The target is a DUF6993 domain-containing protein from Arthrobacter, possibly just one domain of it: MAARVKTSLTALGNTTKSPNRGQMMQAMLSAGAVKNTVEVSIDKTPTGLAVDAIQSAARVAKECVIGQVRDGKAAVTVLPVLATDLCFVGDQH

Our starting binder is an antibody Fv: VH: EVKLQESGGGLVQPGGSLKLSCATSGFTFSESFFYWVRQTPEKRLEWVAYILPDSSFIYYPDTVKGRFTISRDNAKNTLYLQMSRLKSEDTAMYYCAREDEFTPYDYWGQGTTVTVSS VL: DIVLTQSPSSLSASLGDTITITCHASQNISFYLSWYQQKPGNIPKLLIYKAKTLQTGVPSRFSGSGSGTGFTLTISSLQPEDIATYYCQQDGTYPYTFGGGTKLEIK

Computed backbone of the complex, before any changes:
């Protein structure tokens, strides 16, 4: 999963420096993530400013494959699920 | 205002082929996720195909893989299911269904019936 | 594939009753379970997703619980319009799979 996510987000970063939430969702799904296991982080700070990089996660068993694209560069890491059994804290609309 | 309407069902012999269509209106088709779901005469529900907005990922369960092909024409706002090498167990009501990126939606067509019998 | 087993397969109850329907998954699916209602002659309608979240417009007398392998749909204060077949569906692992259904009749 993580390698496919890295490939998909790298391809996305080659065309888009700061992908939006929909682009991040579609990139995760193109990597083969199961749609309802994907979480995408918020796109604005509490003060209404756009965030630098939106993160996306796919849950695989008890792990989260977390990716971001910042300035067109993809990064992927694998972390355990939170105590909430989710990948991100708070409301992930 | 969201509308999905299946067509192309009918009676076919085992080994035959059919192509189902799902005409849509009332939403942005090119941004939508689509499924084909079937309901057998025994009322069992079965997921049979899934396609992304740009067709970059497609999934089939093993029961239909290699026999069914989902496709979409974003210019015509139409979803398709090409069925080949049909078997009696493929007899069902076939629904197209639409889903949003971030929320589950319950938008189903009314269905089209496929009957496979000798 | 993940097999969902619903119990009971059919159920008869009186108006105003509270009933429960169970869904058991053959593997851990966390909270990735939905409940659908199909009234006679109609298409399926989503009631609950992510085990516990009511879909917009669904009456609060419907509730869901569970995680992992065991899930429950509860319908309180049964109404005549609740005559239907109820299905669970898992959406945490491809392919998505459905339970066999529970037919609810009201006396």
């Amino acid at each position: 999963m993580a390698a496919r996510v890295k490939t998909s987000l790298t391809a996305l970063g080659n065309t888009t420096k700061s992908p939006n939430r929909g682009q991040m969702m579609q990139a995760m799904l193109s990597a083969g993530a199961v749609k309802n296991t994907v979480e995408v982080s918020i796109d604005k700070t509490p003060t209404g400013l756009a965030v630098d990089a939106i993160q996306s996660a796919a849950r695989v068993a008890k792990e989260c494959v977390i990716g971001q694209v910042r300035d067109g560069k993809a990064a992927v890491t694998v972390l355990p699920v939170l105590a909430t059994d989710l990948c991100f804290v708070g409301d992930q609309h | 205002e969201v509308k999905l309407q299946e067509s192309g069902g009918g009676l076919v012999q085992p080994g035959g082929s059919l192509k189902l269509s799902c005409a849509t209106s009332g939403f942005t088709f090119s941004e939508s996720f689509f499924y084909w779901v079937r309901q057998t005469p025994e009322k069992r529900l079965e997921w049979v195909a899934y396609i992304l907005p740009d067709s970059s990922f497609i999934y089939y369960p093993d029961t239909v893989k290699g026999r069914f092909t989902i496709s979409r024409d974003n210019a015509k706002n139409t979803l398709y299911l090409q069925m080949s090498r049909l078997k009696s167990e493929d007899t069902a009501m076939y629904y197209c269904a639409r889903e949003d990126e971030f929320t589950p939606y319950d938008y189903w067509g009314q269905g089209t019936t496929v009957t496979v019998s000798s | 594939d993940i097999v969902l087993t619903q119990s009971p397969s059919s159920l008869s109850a009186s108006l105003g009753d509270t009933i429960t329907i169970t869904c058991h998954a053959s593997q851990n699916i966390s909270f990735y379970l939905s409940w659908y209602q199909q009234k006679p002659g109609n298409i399926p309608k989503l009631l609950i997703y992510k085990a516990k979240t009511l879909q917009t417009g669904v009456p609060s007398r419907f509730s869901g619980s569970g995680s992992g392998t065991g899930f429950t749909l509860t319908i309180s204060s049964l109404q005549p319009e609740d005559i239907a077949t109820y299905y669970c569906q898992q959406d945490g692992t491809y392919p998505y799979t459905f339970g066999g259904g529970t037919k609810l009749e009201i006396k």

Numbering runs sequentially along each chain, without an antibody numbering scheme. Binder residues always carry VH or VL, and residues without that label belong to the target. Every structure here is a model, and every effect on binding is a prediction drawn from those models, with nothing measured.

Let's look at the site. A helical stretch of the target presents Arg21, Gly22, Met25, Gln26, Leu29 and Ser30. A loop through Gly32, Ala33 and Val34 leads into another helical segment bearing Lys35, Asn36 and Thr37. Strands contribute Val40 and Arg59, and a further loop adds Asp85 and Leu86. In the starting model, VH covers the first helical stretch and forms a salt bridge with Lys35, while VL lies along Val34 to Thr37 and reaches Arg59, Asp85 and Leu86. Each variant makes one replacement in the best design so far, which we call the parent sequence, and is compared with it.

We begin in CDR-H1 with VH F33L, and predicted binding is stronger. The phenylalanine rests against Leu29 and Lys35, whereas the leucine only brushes those two and Gln26. So the contacts get lighter as the prediction improves, and they don't explain the gain by themselves. Perhaps a smaller hydrophobic side chain lets the surrounding loops settle more comfortably. VH Leu33 goes into the parent sequence.

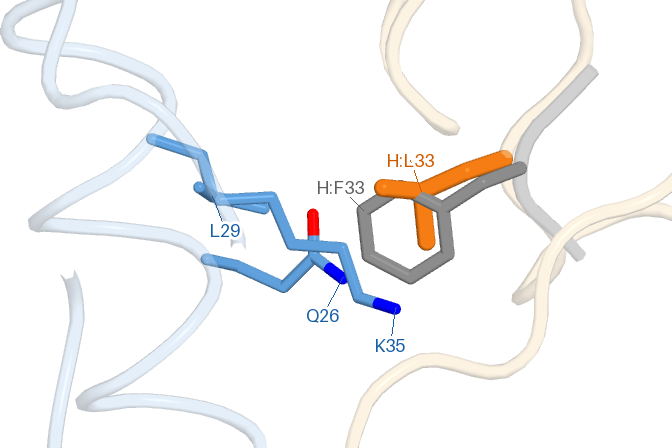
VH F33L beside target Gln26, Leu29 and Lys35, with the old side chain in gray, the new one in orange and the target residues in blue. The close-ups each come from a single predicted structure, whose polar contacts are dashed; the text goes by what most predictions agree on, which may be fewer bonds.

In CDR-L3, VL Y94F makes predicted binding far weaker. The tyrosine lies against Val34 and forms a hydrogen bond with the backbone of Lys35. With phenylalanine, the antibody can't be placed reliably on the target, so we have no new contacts to read. Since the ring survives and only the hydroxyl goes, we can infer that this polar tip matters. We keep the tyrosine.

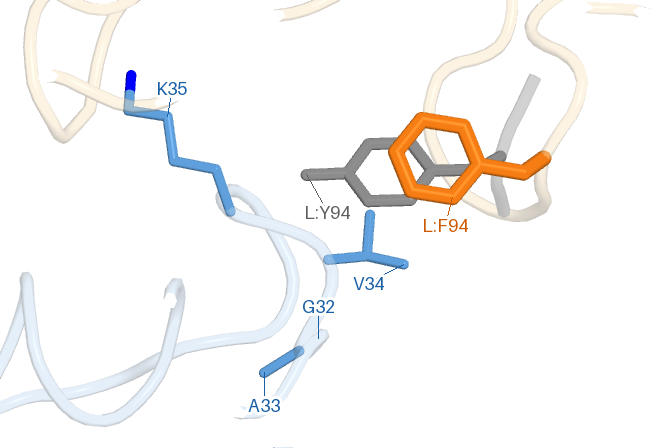
VL Y94F, overlaid on the parent's pose, with target Gly32, Ala33, Val34 and Lys35.

Now take VH Y50D, in CDR-H2. Predicted binding is much weaker. The tyrosine only grazes Lys35, yet the aspartate variant has no dependable bound model. You might expect an acid near a lysine to help, but this replacement also removes a large ring, which may support the neighbouring binding loops. The parent sequence stays as it is.

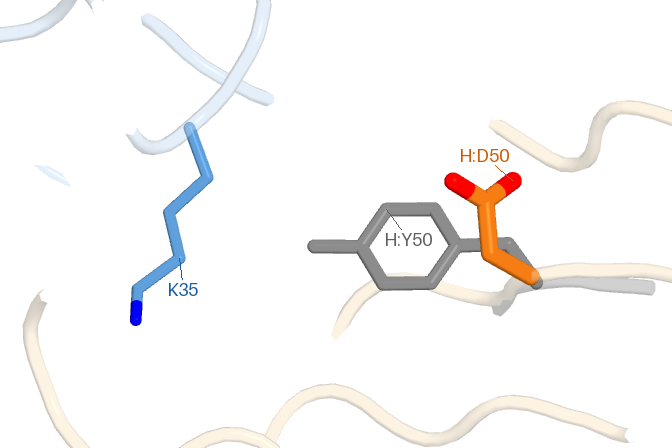
VH Y50D, superimposed on the parent's pose, near target Lys35.

With VH F102R, in CDR-H3, we get far weaker predicted binding. The phenylalanine nestles among Arg21, Gly22, Met25 and Val40, and the arginine variant finds no convincing placement. Methionine, valine and the open surface at a glycine make a natural seat for a flat, nonpolar ring. Arginine probably fills that seat poorly, and it would bring a positive charge close to Arg21. The phenylalanine stays.

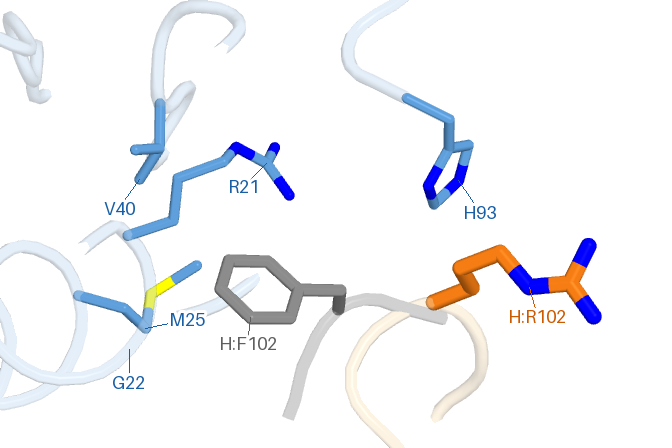
VH F102R, laid over the parent's pose, among target Arg21, Gly22, Met25, Val40 and His93.

In the same loop, VH E99D leaves predicted binding about the same. Glutamate and aspartate both lie against Lys35 and form the salt bridge, and the variant adds a backbone hydrogen bond between VL Asp91 and Asn36. Apparently the charge pair can tolerate an acid that is one carbon shorter. With no clear gain, we stay with glutamate.

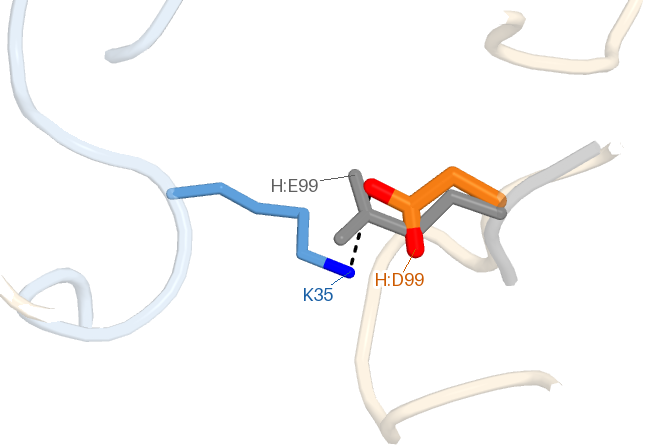
VH E99D next to target Lys35.

Back in CDR-H2, VH L52S weakens predicted binding sharply. In the parent sequence, this leucine covers Leu29 and Ser30 on the helix. With serine, the bound arrangement becomes uncertain. A small polar side chain probably can't replace the hydrophobic contact between two leucines, and the replacement is dropped.

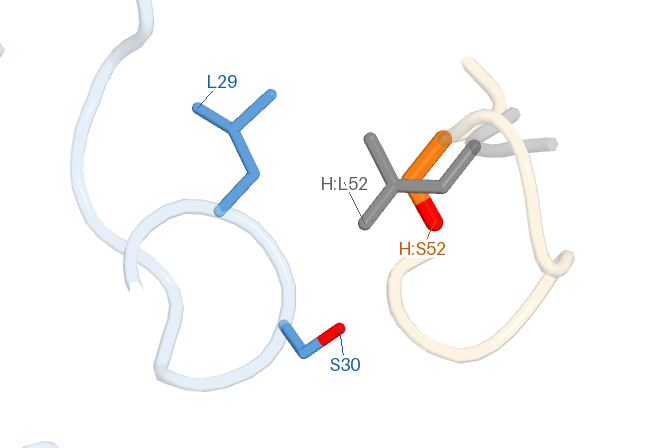
VH L52S, overlaid on the parent's pose, with target Leu29 and Ser30.

Next comes VL G92R, in CDR-L3, where predicted binding is far weaker. The glycine makes only glancing contact with Val34 and Thr37, and the variant gives no trustworthy complex. Glycine takes up little room and allows backbone shapes that other residues resist, so arginine may crowd the interface or distort the loop. We retain the glycine.

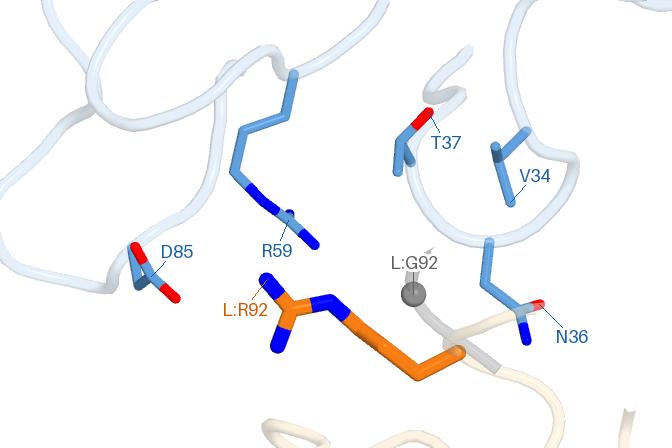
VL G92R with target Val34, Asn36, Thr37, Arg59 and Asp85.

For VH D54T, in CDR-H2, predicted binding is weaker. The aspartate has no consistent contact with the target at this stage, and the threonine variant can't be positioned with confidence. The contacts therefore don't explain the loss, although aspartate often stabilizes turns and might do so here. The parent sequence is unchanged.

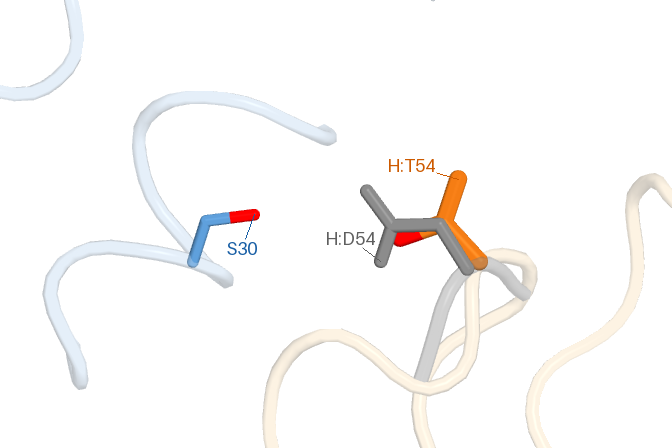
VH D54T, superimposed on the parent's pose, near target Ser30.

Two positions along, VH S56L also gives weaker predicted binding. The serine forms a hydrogen bond with Ser30, while the leucine variant has no well-defined binding geometry. Leucine is bulkier and has no hydroxyl, so it is probably a poor match for this small polar contact. We keep the serine.

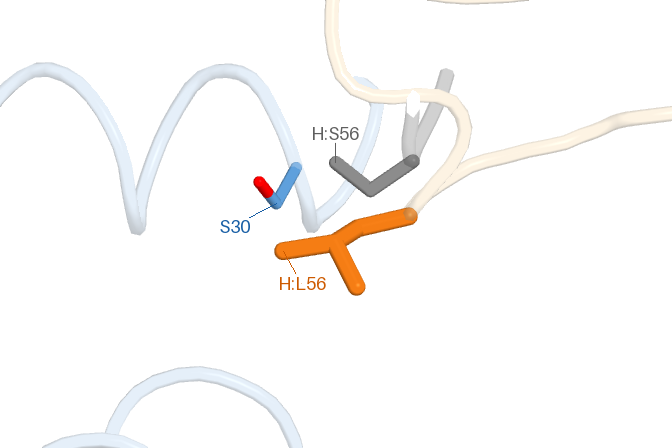
VH S56L beside target Ser30.

We return to an earlier position with VH Y50P, and predicted binding is much weaker. Again we trade the tyrosine's light touch on Lys35 for an unreliable model of the complex. Proline can disturb the backbone, but aspartate is costly here too, so the simplest shared explanation is loss of the tyrosine and whatever support it provides. VH Tyr50 remains.

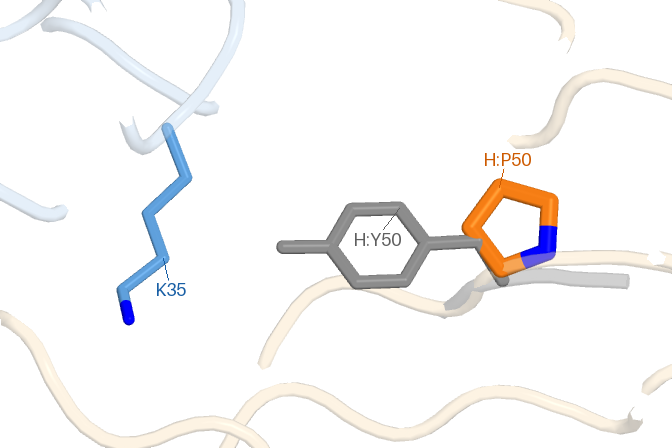
VH Y50P, laid over the parent's pose, near target Lys35.

Over in CDR-L3, VL D91V makes predicted binding stronger. The aspartate sits against Asn36 and hydrogen-bonds to it. Valine keeps the packing and makes a backbone hydrogen bond with Asn36, and VL Tyr96 gains a hydrogen bond to the same residue. A plausible reading is that Asn36 still has polar partners, while the binder no longer pays to strip water from a charged group. We carry VL Val91 forward.

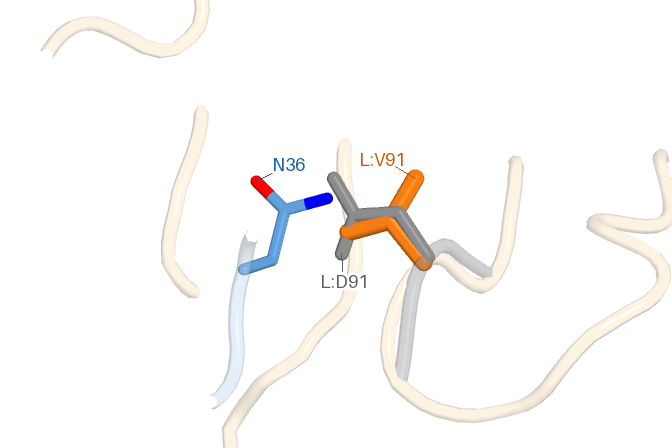
VL D91V next to target Asn36.

With VH E101L, in CDR-H3, the prediction is for stronger binding. In the current parent sequence, the glutamate lies against Met25 and Gln26 and hydrogen-bonds to Gln26. Leucine keeps only the Met25 contact, while elsewhere VL Ser30 picks up a hydrogen bond to Asp85. A nonpolar neighbour probably suits the methionine well enough to outweigh the lost bond to Gln26. VH Leu101 joins the parent sequence.

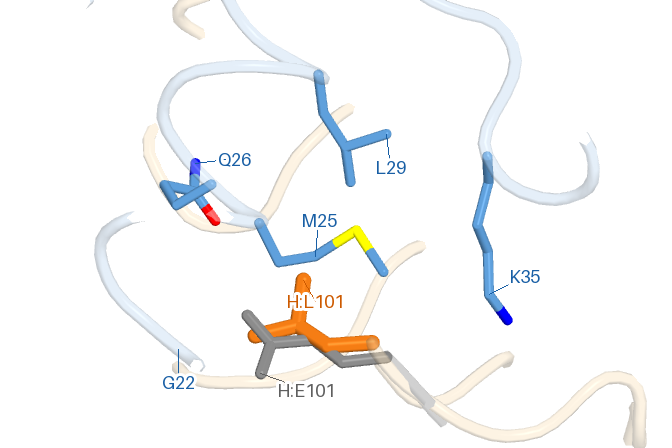
VH E101L with target Gly22, Met25, Gln26, Leu29 and Lys35.

Now consider VL Y94A, in CDR-L3. Predicted binding is far weaker. The tyrosine leans on Val34 in the parent sequence, and with alanine no reliable bound arrangement emerges. Alanine removes both ring and hydroxyl. Since phenylalanine also fares badly, this position seems to need the whole tyrosine, and we leave it in place.

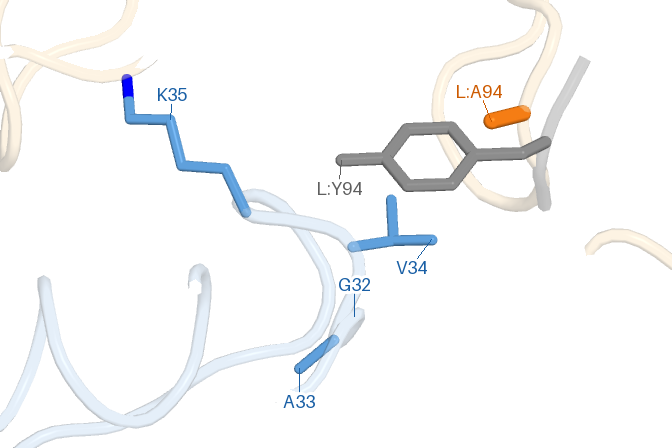
VL Y94A, overlaid on the parent's pose, with target Gly32, Ala33, Val34 and Lys35.

Next door, VL T93V has little effect on predicted binding. Threonine and valine are similar in shape, and each just skims Val34. Elsewhere, VH Phe102 loses a contact with the target's His93. The threonine's hydroxyl seems to contribute little, and the replacement is not carried forward.

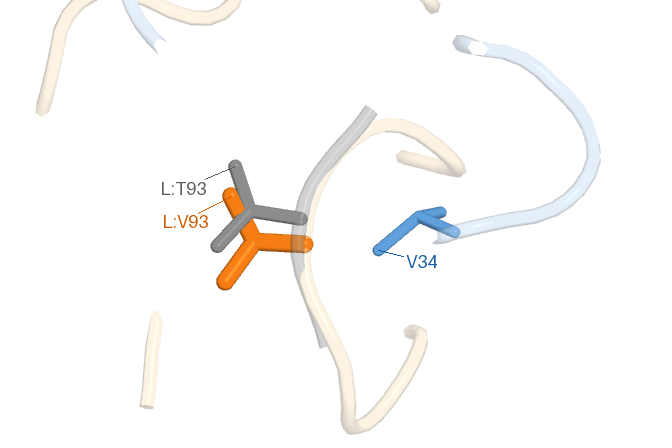
VL T93V beside target Val34.

After VH D100E, in CDR-H3, predicted binding is essentially unchanged. Both residues make a backbone hydrogen bond with Lys35. Lengthening the side chain need not disturb a bond made through the main chain, which probably accounts for the tolerance. The parent sequence keeps its aspartate.

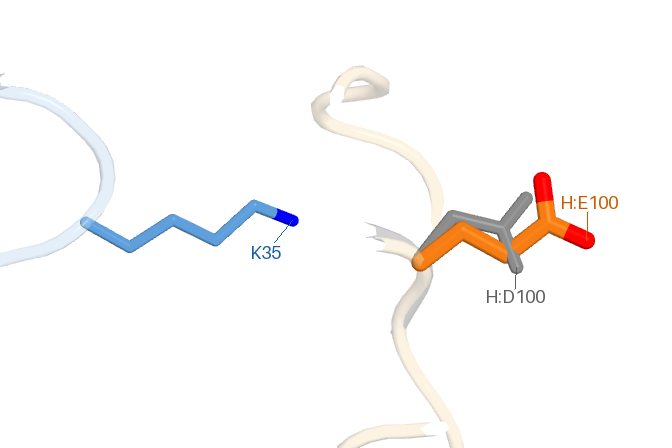
VH D100E near target Lys35.

In CDR-H2, VH L52I strengthens predicted binding. Isoleucine covers Leu29 and Ser30 just as leucine does, so the contact partners alone don't explain the difference. Its branch sits closer to the backbone and may give a snugger fit against the helix. Together with the serine result, this suggests that both hydrophobic bulk and its shape count here. We adopt VH Ile52.

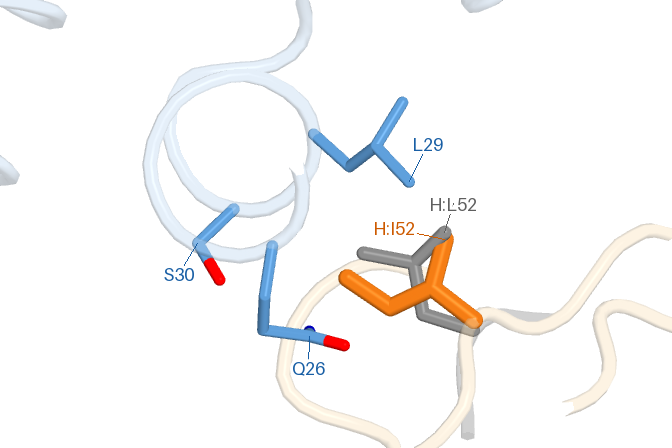
VH L52I with target Gln26, Leu29 and Ser30.

With VH P104D, in CDR-H3, predicted binding stays about level. Proline makes only faint contact with Lys35, and aspartate is similarly peripheral to Lys35 and Asn36, forming no salt bridge. VH Leu33 gains packing against Lys35, while VL Tyr32 loses packing against Arg59, changes that may offset each other. We keep the proline.

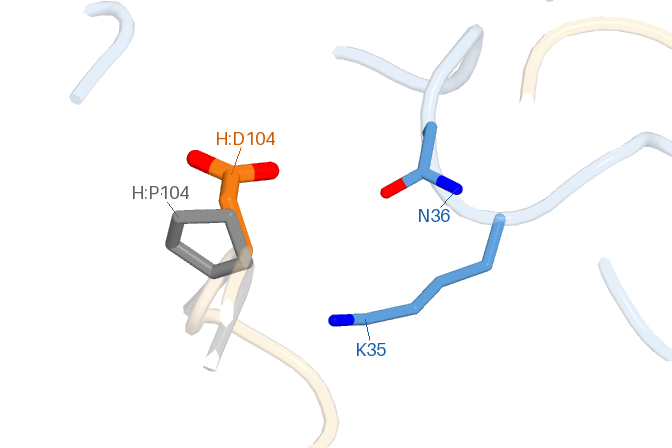
VH P104D near target Lys35 and Asn36.

The best design overall thus combines VH F33L, VH L52I, VH E101L and VL D91V. Its predicted binding is far stronger than that of the starting antibody, and its interface is modelled with confidence.

Here is its sequence: VH: EVKLQESGGGLVQPGGSLKLSCATSGFTFSESLFYWVRQTPEKRLEWVAYIIPDSSFIYYPDTVKGRFTISRDNAKNTLYLQMSRLKSEDTAMYYCAREDLFTPYDYWGQGTTVTVSS VL: DIVLTQSPSSLSASLGDTITITCHASQNISFYLSWYQQKPGNIPKLLIYKAKTLQTGVPSRFSGSGSGTGFTLTISSLQPEDIATYYCQQVGTYPYTFGGGTKLEIK

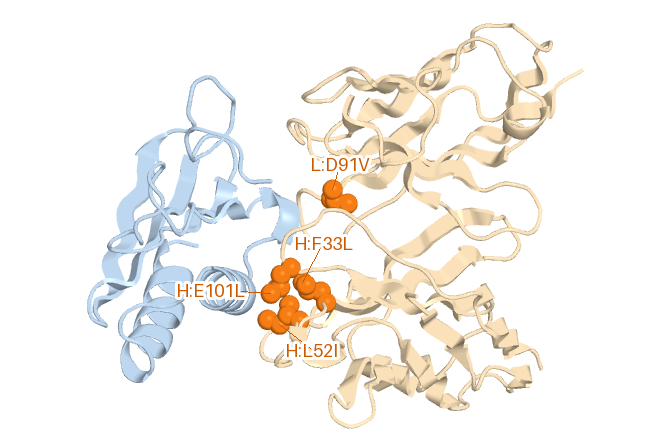
The whole final complex, with the target in pale blue, the binder in pale orange and the side chains that differ from the start as orange spheres.

So what does this target want from a binder? Along the first helical stretch, the predictions favor well-fitted hydrophobic side chains: VH Leu33 and VH Ile52 against Leu29, VH Leu101 against Met25, and the ring of VH Phe102 among Arg21, Gly22, Met25 and Val40. Beside those, they favor small polar residues, with VH Ser56 hydrogen-bonding to Ser30 and, in the final model, VH Asp54 to Gln26.

At Lys35, the favored designs keep an acid at VH position 99, where glutamate and aspartate do about equally well, along with backbone hydrogen bonds from VH Asp100 and VH Thr103. At Asn36, the predictions prefer uncharged VL Val91, accompanied by a hydrogen bond from VL Tyr96. At the target's loop, they favor the complete VL Tyr94, which in the final model rests on Val34 and hydrogen-bonds to the backbone of Ala33. VL Ser30, VL Phe31 and VL Tyr32 extend the interface toward Arg59, Asp85 and Leu86, though no variant tests them.

The predictions argue against putting charged or small polar side chains in place of the hydrophobic residues at VH positions 102 and 52, and against adding bulk at VL Gly92 or VH Ser56. They also argue against giving up VL Tyr94, VH Tyr50 or VH Asp54. As VH Tyr50 and VL Gly92 show, a residue can have very little contact with the target and still matter greatly to predicted binding.